# Fitting a minibinder to a Micrococcales serine/threonine-protein phosphatase

The surface covered by this 67-residue minibinder comprised a cluster of aspartates, a loop with exposed backbone, and a hydrophobic patch around the end of a helix. It belonged to a serine/threonine-protein phosphatase from Micrococcales.

Target: MPPGCCHPPRARSRPARGTRVRPDVASWGHEVPDPPGGAAVTLTLDTALRSVAGEHRSHNEDSAGCAPGYAFVADGVGGHAGGDVASWTVAHRLMSALAASGPDRFTAEDLRAAVATANADLAERARSDPSLAGMATTFTGVFCAEEAVRVVHIGDSRAYLWRDGEGRRVTRDDSLVQLLVEAGVIDPAEAAHHPRRNVILHCLAGDAEDAAHVTVLEVDARPGDRWLMSTDGLTDYVPEERVLALLGTPGGPEAVAEALVGEALDADAWDNVTVVVADVVAARADAPAGPGGERVRLAGAAADARLPATAG

Starting binder: MKEIIRGIKKIKIKEKGDEITIRIFLSDDDDDDDDDVYIFVKKDPDDPDISYLSIKFDGVLEIFRLK

Folding the sequences together gives this model.
Amino acid sequence: MPPGCCHPPRARSRPARGTRVRPDVASWGHEVPDPPGGAAVTLTLDTALRSVAGEHRSHNEDSAGCAPGYAFVADGVGGHAGGDVASWTVAHRLMSALAASGPDRFTAEDLRAAVATANADLAERARSDPSLAGMATTFTGVFCAEEAVRVVHIGDSRAYLWRDGEGRRVTRDDSLVQLLVEAGVIDPAEAAHHPRRNVILHCLAGDAEDAAHVTVLEVDARPGDRWLMSTDGLTDYVPEERVLALLGTPGGPEAVAEALVGEALDADAWDNVTVVVADVVAARADAPAGPGGERVRLAGAAADARLPATAG
Amino acid sequence: MKEIIRGIKKIKIKEKGDEITIRIFLSDDDDDDDDDVYIFVKKDPDDPDISYLSIKFDGVLEIFRLK
Repeated sequence: MPPGCCHPPRARSRPARGTRVRPDVASWGHEVPDPPGGAAVTLTLDTALRSVAGEHRSHNEDSAGCAPGYAFVADGVGGHAGGDVASWTVAHRLMSALAASGPDRFTAEDLRAAVATANADLAERARSDPSLAGMATTFTGVFCAEEAVRVVHIGDSRAYLWRDGEGRRVTRDDSLVQLLVEAGVIDPAEAAHHPRRNVILHCLAGDAEDAAHVTVLEVDARPGDRWLMSTDGLTDYVPEERVLALLGTPGGPEAVAEALVGEALDADAWDNVTVVVADVVAARADAPAGPGGERVRLAGAAADARLPATAG
Repeated sequence: MKEIIRGIKKIKIKEKGDEITIRIFLSDDDDDDDDDVYIFVKKDPDDPDISYLSIKFDGVLEIFRLK
């Protein structure tokens, strides 16, 4: 149940175009007008990235990235040496494909194609280097599209939305325990501590079928919305109600991202911890491009300069 | 450490009375019996307040007692 009635005060709902994973959001009610000639207002993200290996891991296999129009996390999996290459690969290939999209906003079709291309690159890398066999990564990201945000998701990383004093989880985990909850086998409260909570049913692993399991949701966007994308190093160790409370803390996305990672480390997280906090802001169409206007930022494995040379 | 169940073709859930069976069908090799993931919930025959969750995957059967 989304808190705060989940009703956008400015846009009366029409049925959301999201998947079944989304909470039953009140119909948006408004016809979304066509942007006049390419829009006088552009939505962008004021984003903070934080990614740490944590006290109990020798290296960081998580990746995160952002640009003014999008932000994401990827949780690399693959045991010895492969998870970092996997999350790195998807991060860089997706950003490269999206840069080629030009001034068009991120349509669901473009996003699905970009993810499918990144997934095919995982397959090629594993074929060219057998030591990468079995590498995989999750992906969870938000992409600005005119008056909406598209959420792209596969795996058990998560996206949350904080709006109007209330927060909610937007994504559905592609995990065994989520399947067990939906089947009525375990209670939702048991899922967080279940011995098999780490089993993933869908991710990007270079298999041809993976792209079909990618979820793309559409959420009406408003300036002032705060998004969190997180790998499970946060959410396995910090109770969800606490995560949501921290999103409501006054201050910018940097302070909130630092607080979230600090809470996970204080809870003795046994995993890499990666958070991306992105505030939706309205950008003026006539604003000059600043030094960071088209800036791409990366964290975790995606920021490791040695990995591109090692992975080839 | 994450584990990935790869090659999932489909998932079927069968409910029959108090029993739940979940079968996750794997991969291109259609020797279905041996490679699929099976999950069962069954009641203890001697105590109806006790249920067991069994997960059979990759030749290993794990059994968990439910409340």

All structures and binding outcomes here were computed, not measured. Each mutant was made from the running best, initially the starting binder, and compared with it. Swaps always refer to the binder, and residues numbered above 67 belong to the target.

## Mutant 1: E3R, I24V, E62K, L66K

The swaps were E to R at position 3, I to V at 24, E to K at 62 and L to K at 66. E3 had formed backbone hydrogen bonds with target N198 and I200, and E62 a salt bridge with R196. I24 and L66 had grazed the hydrophobic patch.

Carrying these swaps, the binder was predicted to be greatly impaired. No reliable pose emerged, but a lysine facing R196 may have turned attraction into repulsion.

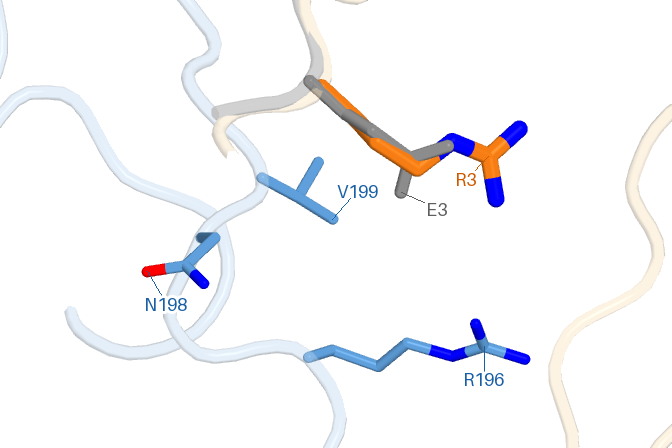
E to R at position 3, with the old side chain gray, the new one orange, and target R196, N198 and V199 blue. Only one of the repeated predictions is pictured each time, with dashes for its possible hydrogen bonds; only those that persist from model to model count as bonds in the text.

## Mutant 2: I20R, I22T, F64D, L66V

This mutant changed I to R at position 20, I to T at 22, F to D at 64 and L to V at 66. I20 had rested against target V185 and F64 against P195, while I22 and L66 had brushed the patch.

With these swaps, predicted binding weakened sharply. The binder could not be placed confidently, perhaps because polar groups suited those nonpolar surfaces poorly.

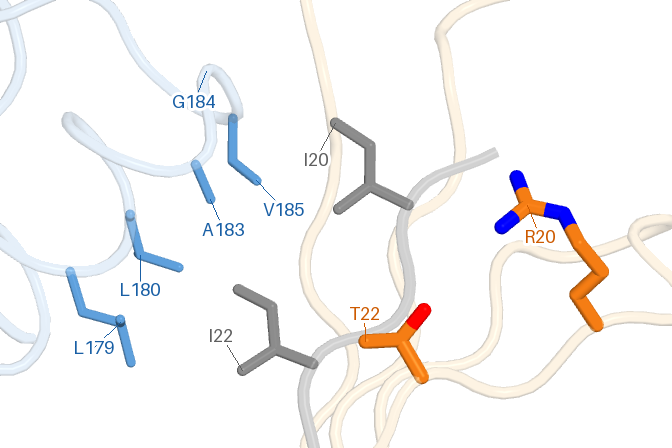
I to T at position 22 and I to R at 20, overlaid on the earlier pose near target L179, A183 and V185.

## Mutant 3: E3N, L53I

The swaps were E to N at position 3, beside the target loop, and L to I at 53, which had touched target V185.

This was probably a worse binder, by prediction. Both positions kept their contacts, but binder I20 lost V185. Isoleucine's different branching may have disturbed neighboring packing.

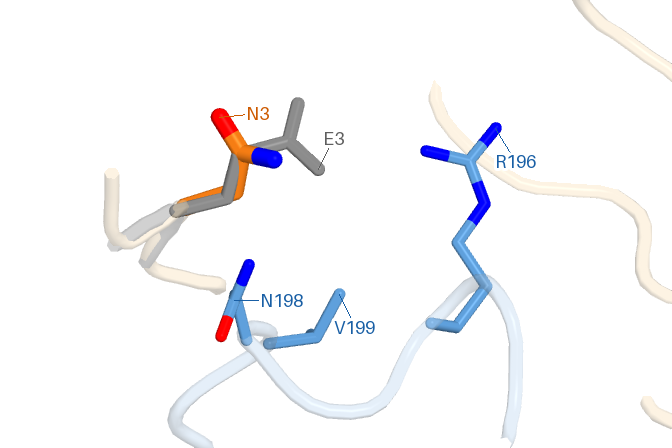
E to N at position 3, near target R196, N198 and V199.

## Mutant 4: R6Q, G7Q, I22R, V41L

Here R went to Q at position 6, G to Q at 7, I to R at 22 and V to L at 41. R6 had bonded to the target A205 backbone and paired with D207, which G7 skimmed. I22 and V41 had faced the patch.

Carrying these swaps, the binder was severely impaired in modelled binding and lacked a dependable pose. Burying arginine against the patch was one plausible cost.

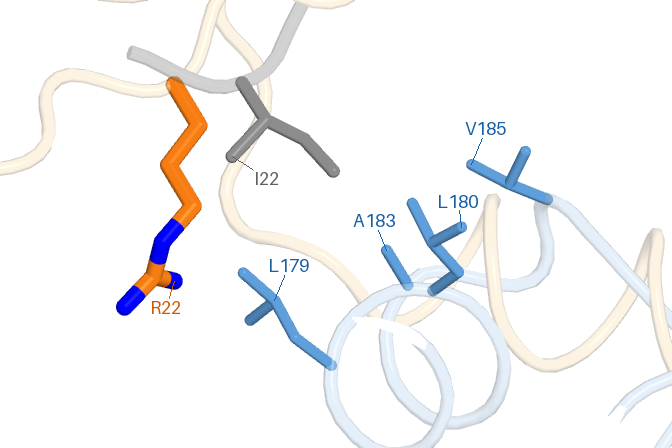
I to R at position 22, overlaid on the earlier pose near target L179, L180, A183 and V185.

## Mutant 5: K2N, I24F

The swaps were K to N at position 2 and I to F at 24. K2 had formed salt bridges with target D75, D156 and D232 while lying against V77 and I200. I24 had lightly touched L176, L179 and L201.

With this pair, computed binding fell steeply, leaving the pose uncertain. Short, neutral asparagine probably could not satisfy the aspartates, although phenylalanine's bulk may also have mattered.

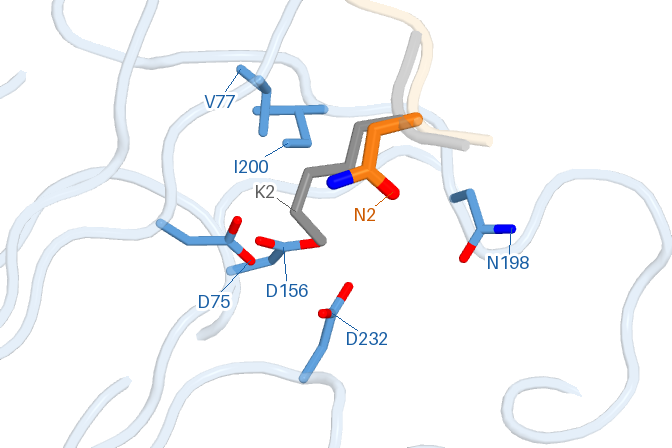
K to N at position 2, near target D75, D156 and D232.

## Mutant 6: M1E, E3W, V41M, I55V

This mutant changed M to E at position 1, E to W at 3, V to M at 41 and I to V at 55. M1 had grazed target R57 and N198, and I55 target L176 and R196. E3 had bonded to the loop, and V41 had met V185.

The prediction marked a probably much worse binder. Yet E1 gained a backbone bond to N198, W3 added packing against V199, and M41 retained V185. Only V55 lost touch, so the contacts hardly explained the drop.

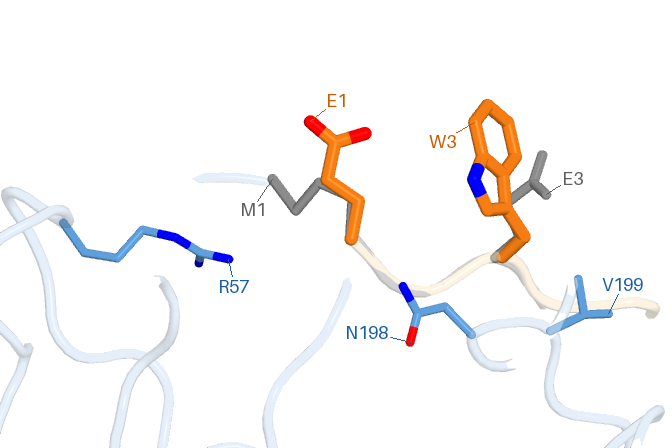
E to W at position 3 and M to E at 1, near target R57, N198 and V199.

## Mutant 7: M1S, I4V, V41A, K67Q

The swaps were M to S at position 1, I to V at 4, V to A at 41 and K to Q at 67. I4 had pressed against target V77 and C203, and V41 against V185. M1 had made glancing contacts and K67 no lasting ones.

Carrying these swaps, the binder was improved in predicted binding and became the running best. The pose shifted: V4 met I200 and C203, A41 kept V185, and S1 brushed N198. Binder I50 reached V185, F64 reached H194, and R65 formed a salt bridge with E190. Smaller side chains may have allowed this reseating, though no swap was isolated.

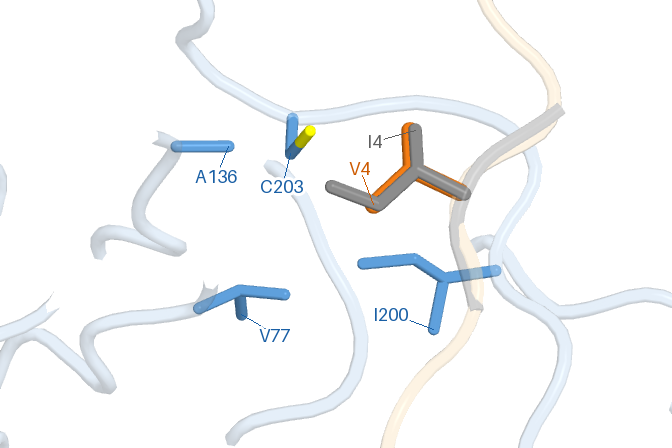
I to V at position 4, near target V77, I200 and C203.

## Mutant 8: E3Y, K14E

Here E went to Y at position 3, on the backbone-bonded segment, and K to E at 14, which had no stable target contact.

With these swaps, expected binding weakened. Y3 kept the backbone bonds, but the pose moved. Binder L66 gained I186, while F64 lost H194 and R196, and R65 lost E190. Those losses probably outweighed the gain.

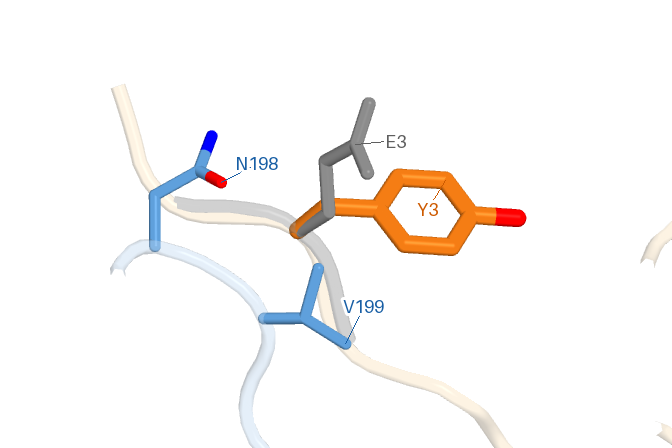
E to Y at position 3, near target N198 and V199.

## Mutant 9: E3L, V4I, Y38K, E62D

The swaps were E to L at position 3, V to I at 4, Y to K at 38 and E to D at 62. E3 and V4 had held the target loop and E62 had paired with R196, whereas Y38 had no regular partner.

The computed verdict was a probably far worse binder. L3 added V199, I4 returned to V77, and D62 kept its salt bridge. However, the pose shifted and the gains at I50, F64 and R65 vanished, hinting that valine at position 4 had supported them.

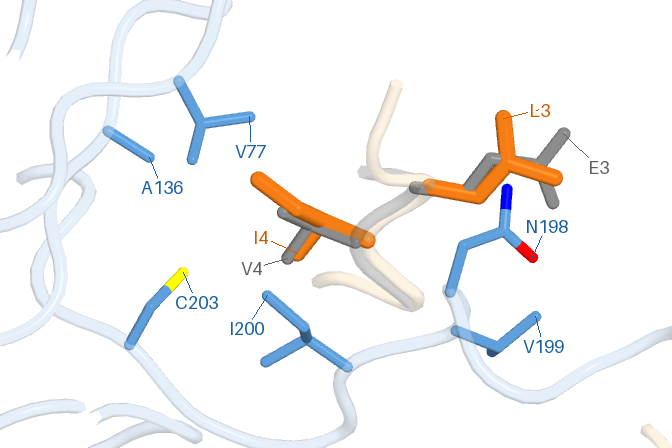
E to L at position 3 and V to I at 4, near target V77, V199, I200 and C203.

## Mutant 10: I39V, F57M

This mutant changed I to V at position 39, which had leaned on target L180, and F to M at 57, which had no persistent contact.

Carrying both, the binder was predicted to bind better and became the running best. V39 retained L180 and M57 reached V199, although binder I8 lost H202. Flexible methionine may have fitted where the rigid ring could not.

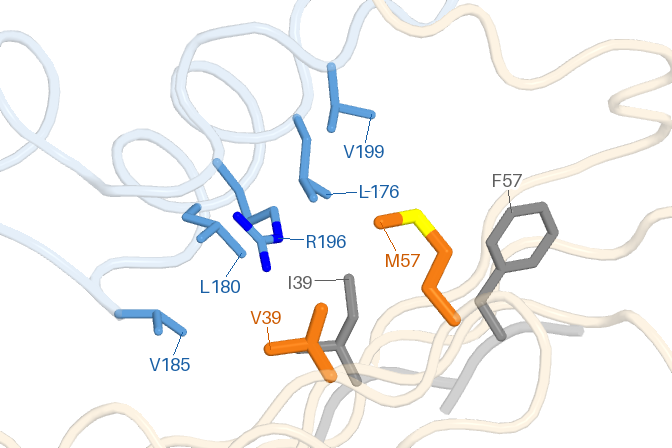
I to V at position 39 and F to M at 57, near target L176, L180 and V199.

## Mutant 11: R6Y, I24K, I50L, E62D

The swaps were R to Y at position 6, I to K at 24, I to L at 50 and E to D at 62. R6 had engaged target A205 and D207, I50 had met V185, and E62 had paired with R196. I24 had skimmed the target leucines.

With these swaps, modelled binding weakened greatly, and no trustworthy pose remained. Lysine's charge among the leucines was a likely contributor.

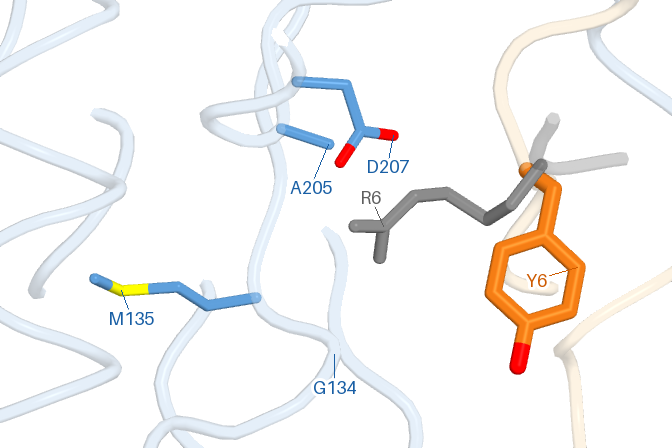
R to Y at position 6, near target G134, M135, A205 and D207.

## Mutant 12: I24M, I50V

Here I went to M at position 24, near the target leucines, and I to V at 50, against V185.

This was probably a much poorer binder, as computed. M24 settled against L201, but V50 lost contact, M57 lost V199, and F64 lost H194. Even conservative swaps apparently could unsettle distant packing.

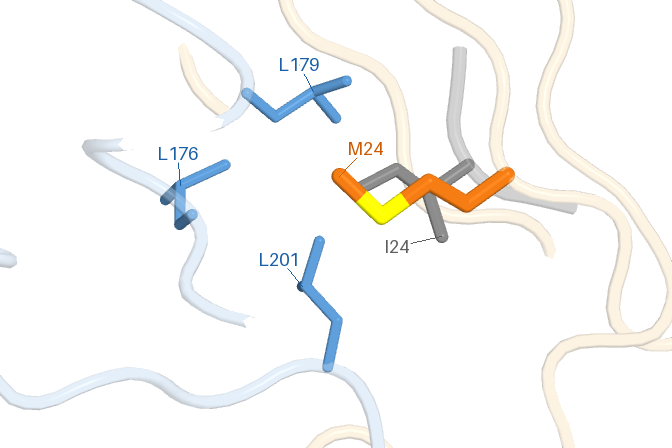
I to M at position 24, near target L176, L179 and L201.

## Mutant 13: R6F, K16D, V60K, L61T

The swaps were R to F at position 6, K to D at 16, V to K at 60 and L to T at 61. Only R6 had consistently touched the target, at A205 and D207.

Carrying these swaps, the binder was improved in expected binding and became the running best. F6 gave up the hydrogen bond and salt bridge but stayed against A205, and binder I22 gained packing against A183. Arginine's polar contacts thus seemed dispensable, although the other swaps may have compensated.

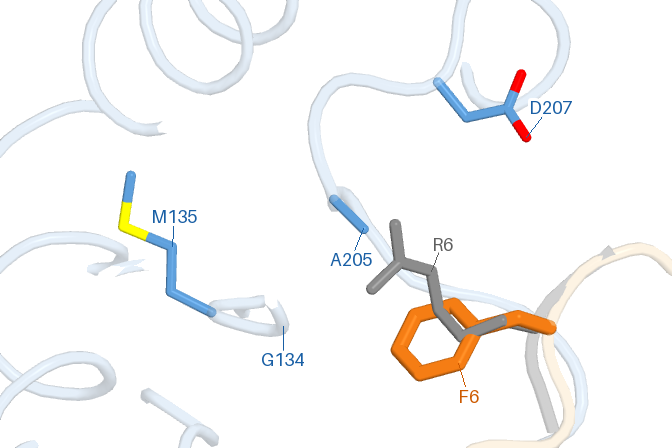
R to F at position 6, near target G134, M135, A205 and D207.

## Mutant 14: K2E, I50L, I55K, F64L

This mutant changed K to E at position 2, I to L at 50, I to K at 55 and F to L at 64. K2 had bridged the target aspartates and I50 had touched V185. I55 had grazed L176, L180, H194 and R196, and F64 had covered H194 through R196.

With these swaps, predicted binding weakened drastically, without a credible pose. The aspartates probably repelled glutamate, though the other swaps could also have hurt.

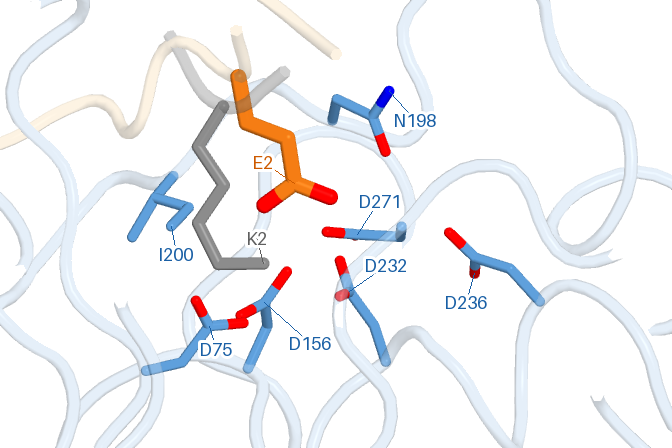
K to E at position 2, overlaid on the earlier pose near target D75, D156 and D232.

## What this target wanted

Mutant 13, which inherited the swaps of mutants 7 and 10, was best overall and was predicted to bind far better than the start.

Final binder: SKEVIFGIKKIKIKEDGDEITIRIFLSDDDDDDDDDVYVFAKKDPDDPDISYLSIKMDGKTEIFRLQ

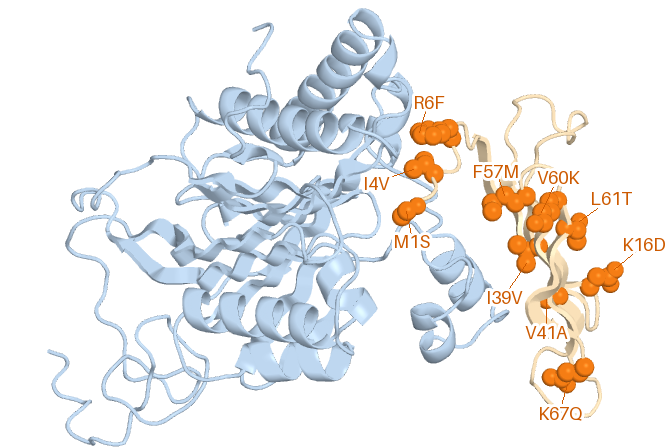
The final complex, with the target pale blue, the binder pale orange, and side chains differing from the start as orange spheres.

The predictions favored lysine at binder position 2 for the aspartate cluster, and backbone hydrogen bonds from positions 3 and 5 to the target loop. Nonpolar side chains suited that loop, as at V4, I5, F6, I8 and M57. The hydrophobic patch favored aliphatic residues at 11, 13, 20, 22, 24, 39, 50 and 53, with alanine sufficient at 41. F64 covered target H194 through R196, flanked by salt bridges from E62 to R196 and from R65 to E190.

The predictions disfavored removing the positive charge at position 2 or placing charges against the patch. Every mutant replacing E3, I24 or I50 also fared worse, even though E3 bonded mainly through its backbone. Because swaps always came in groups, these preferences remained inferences.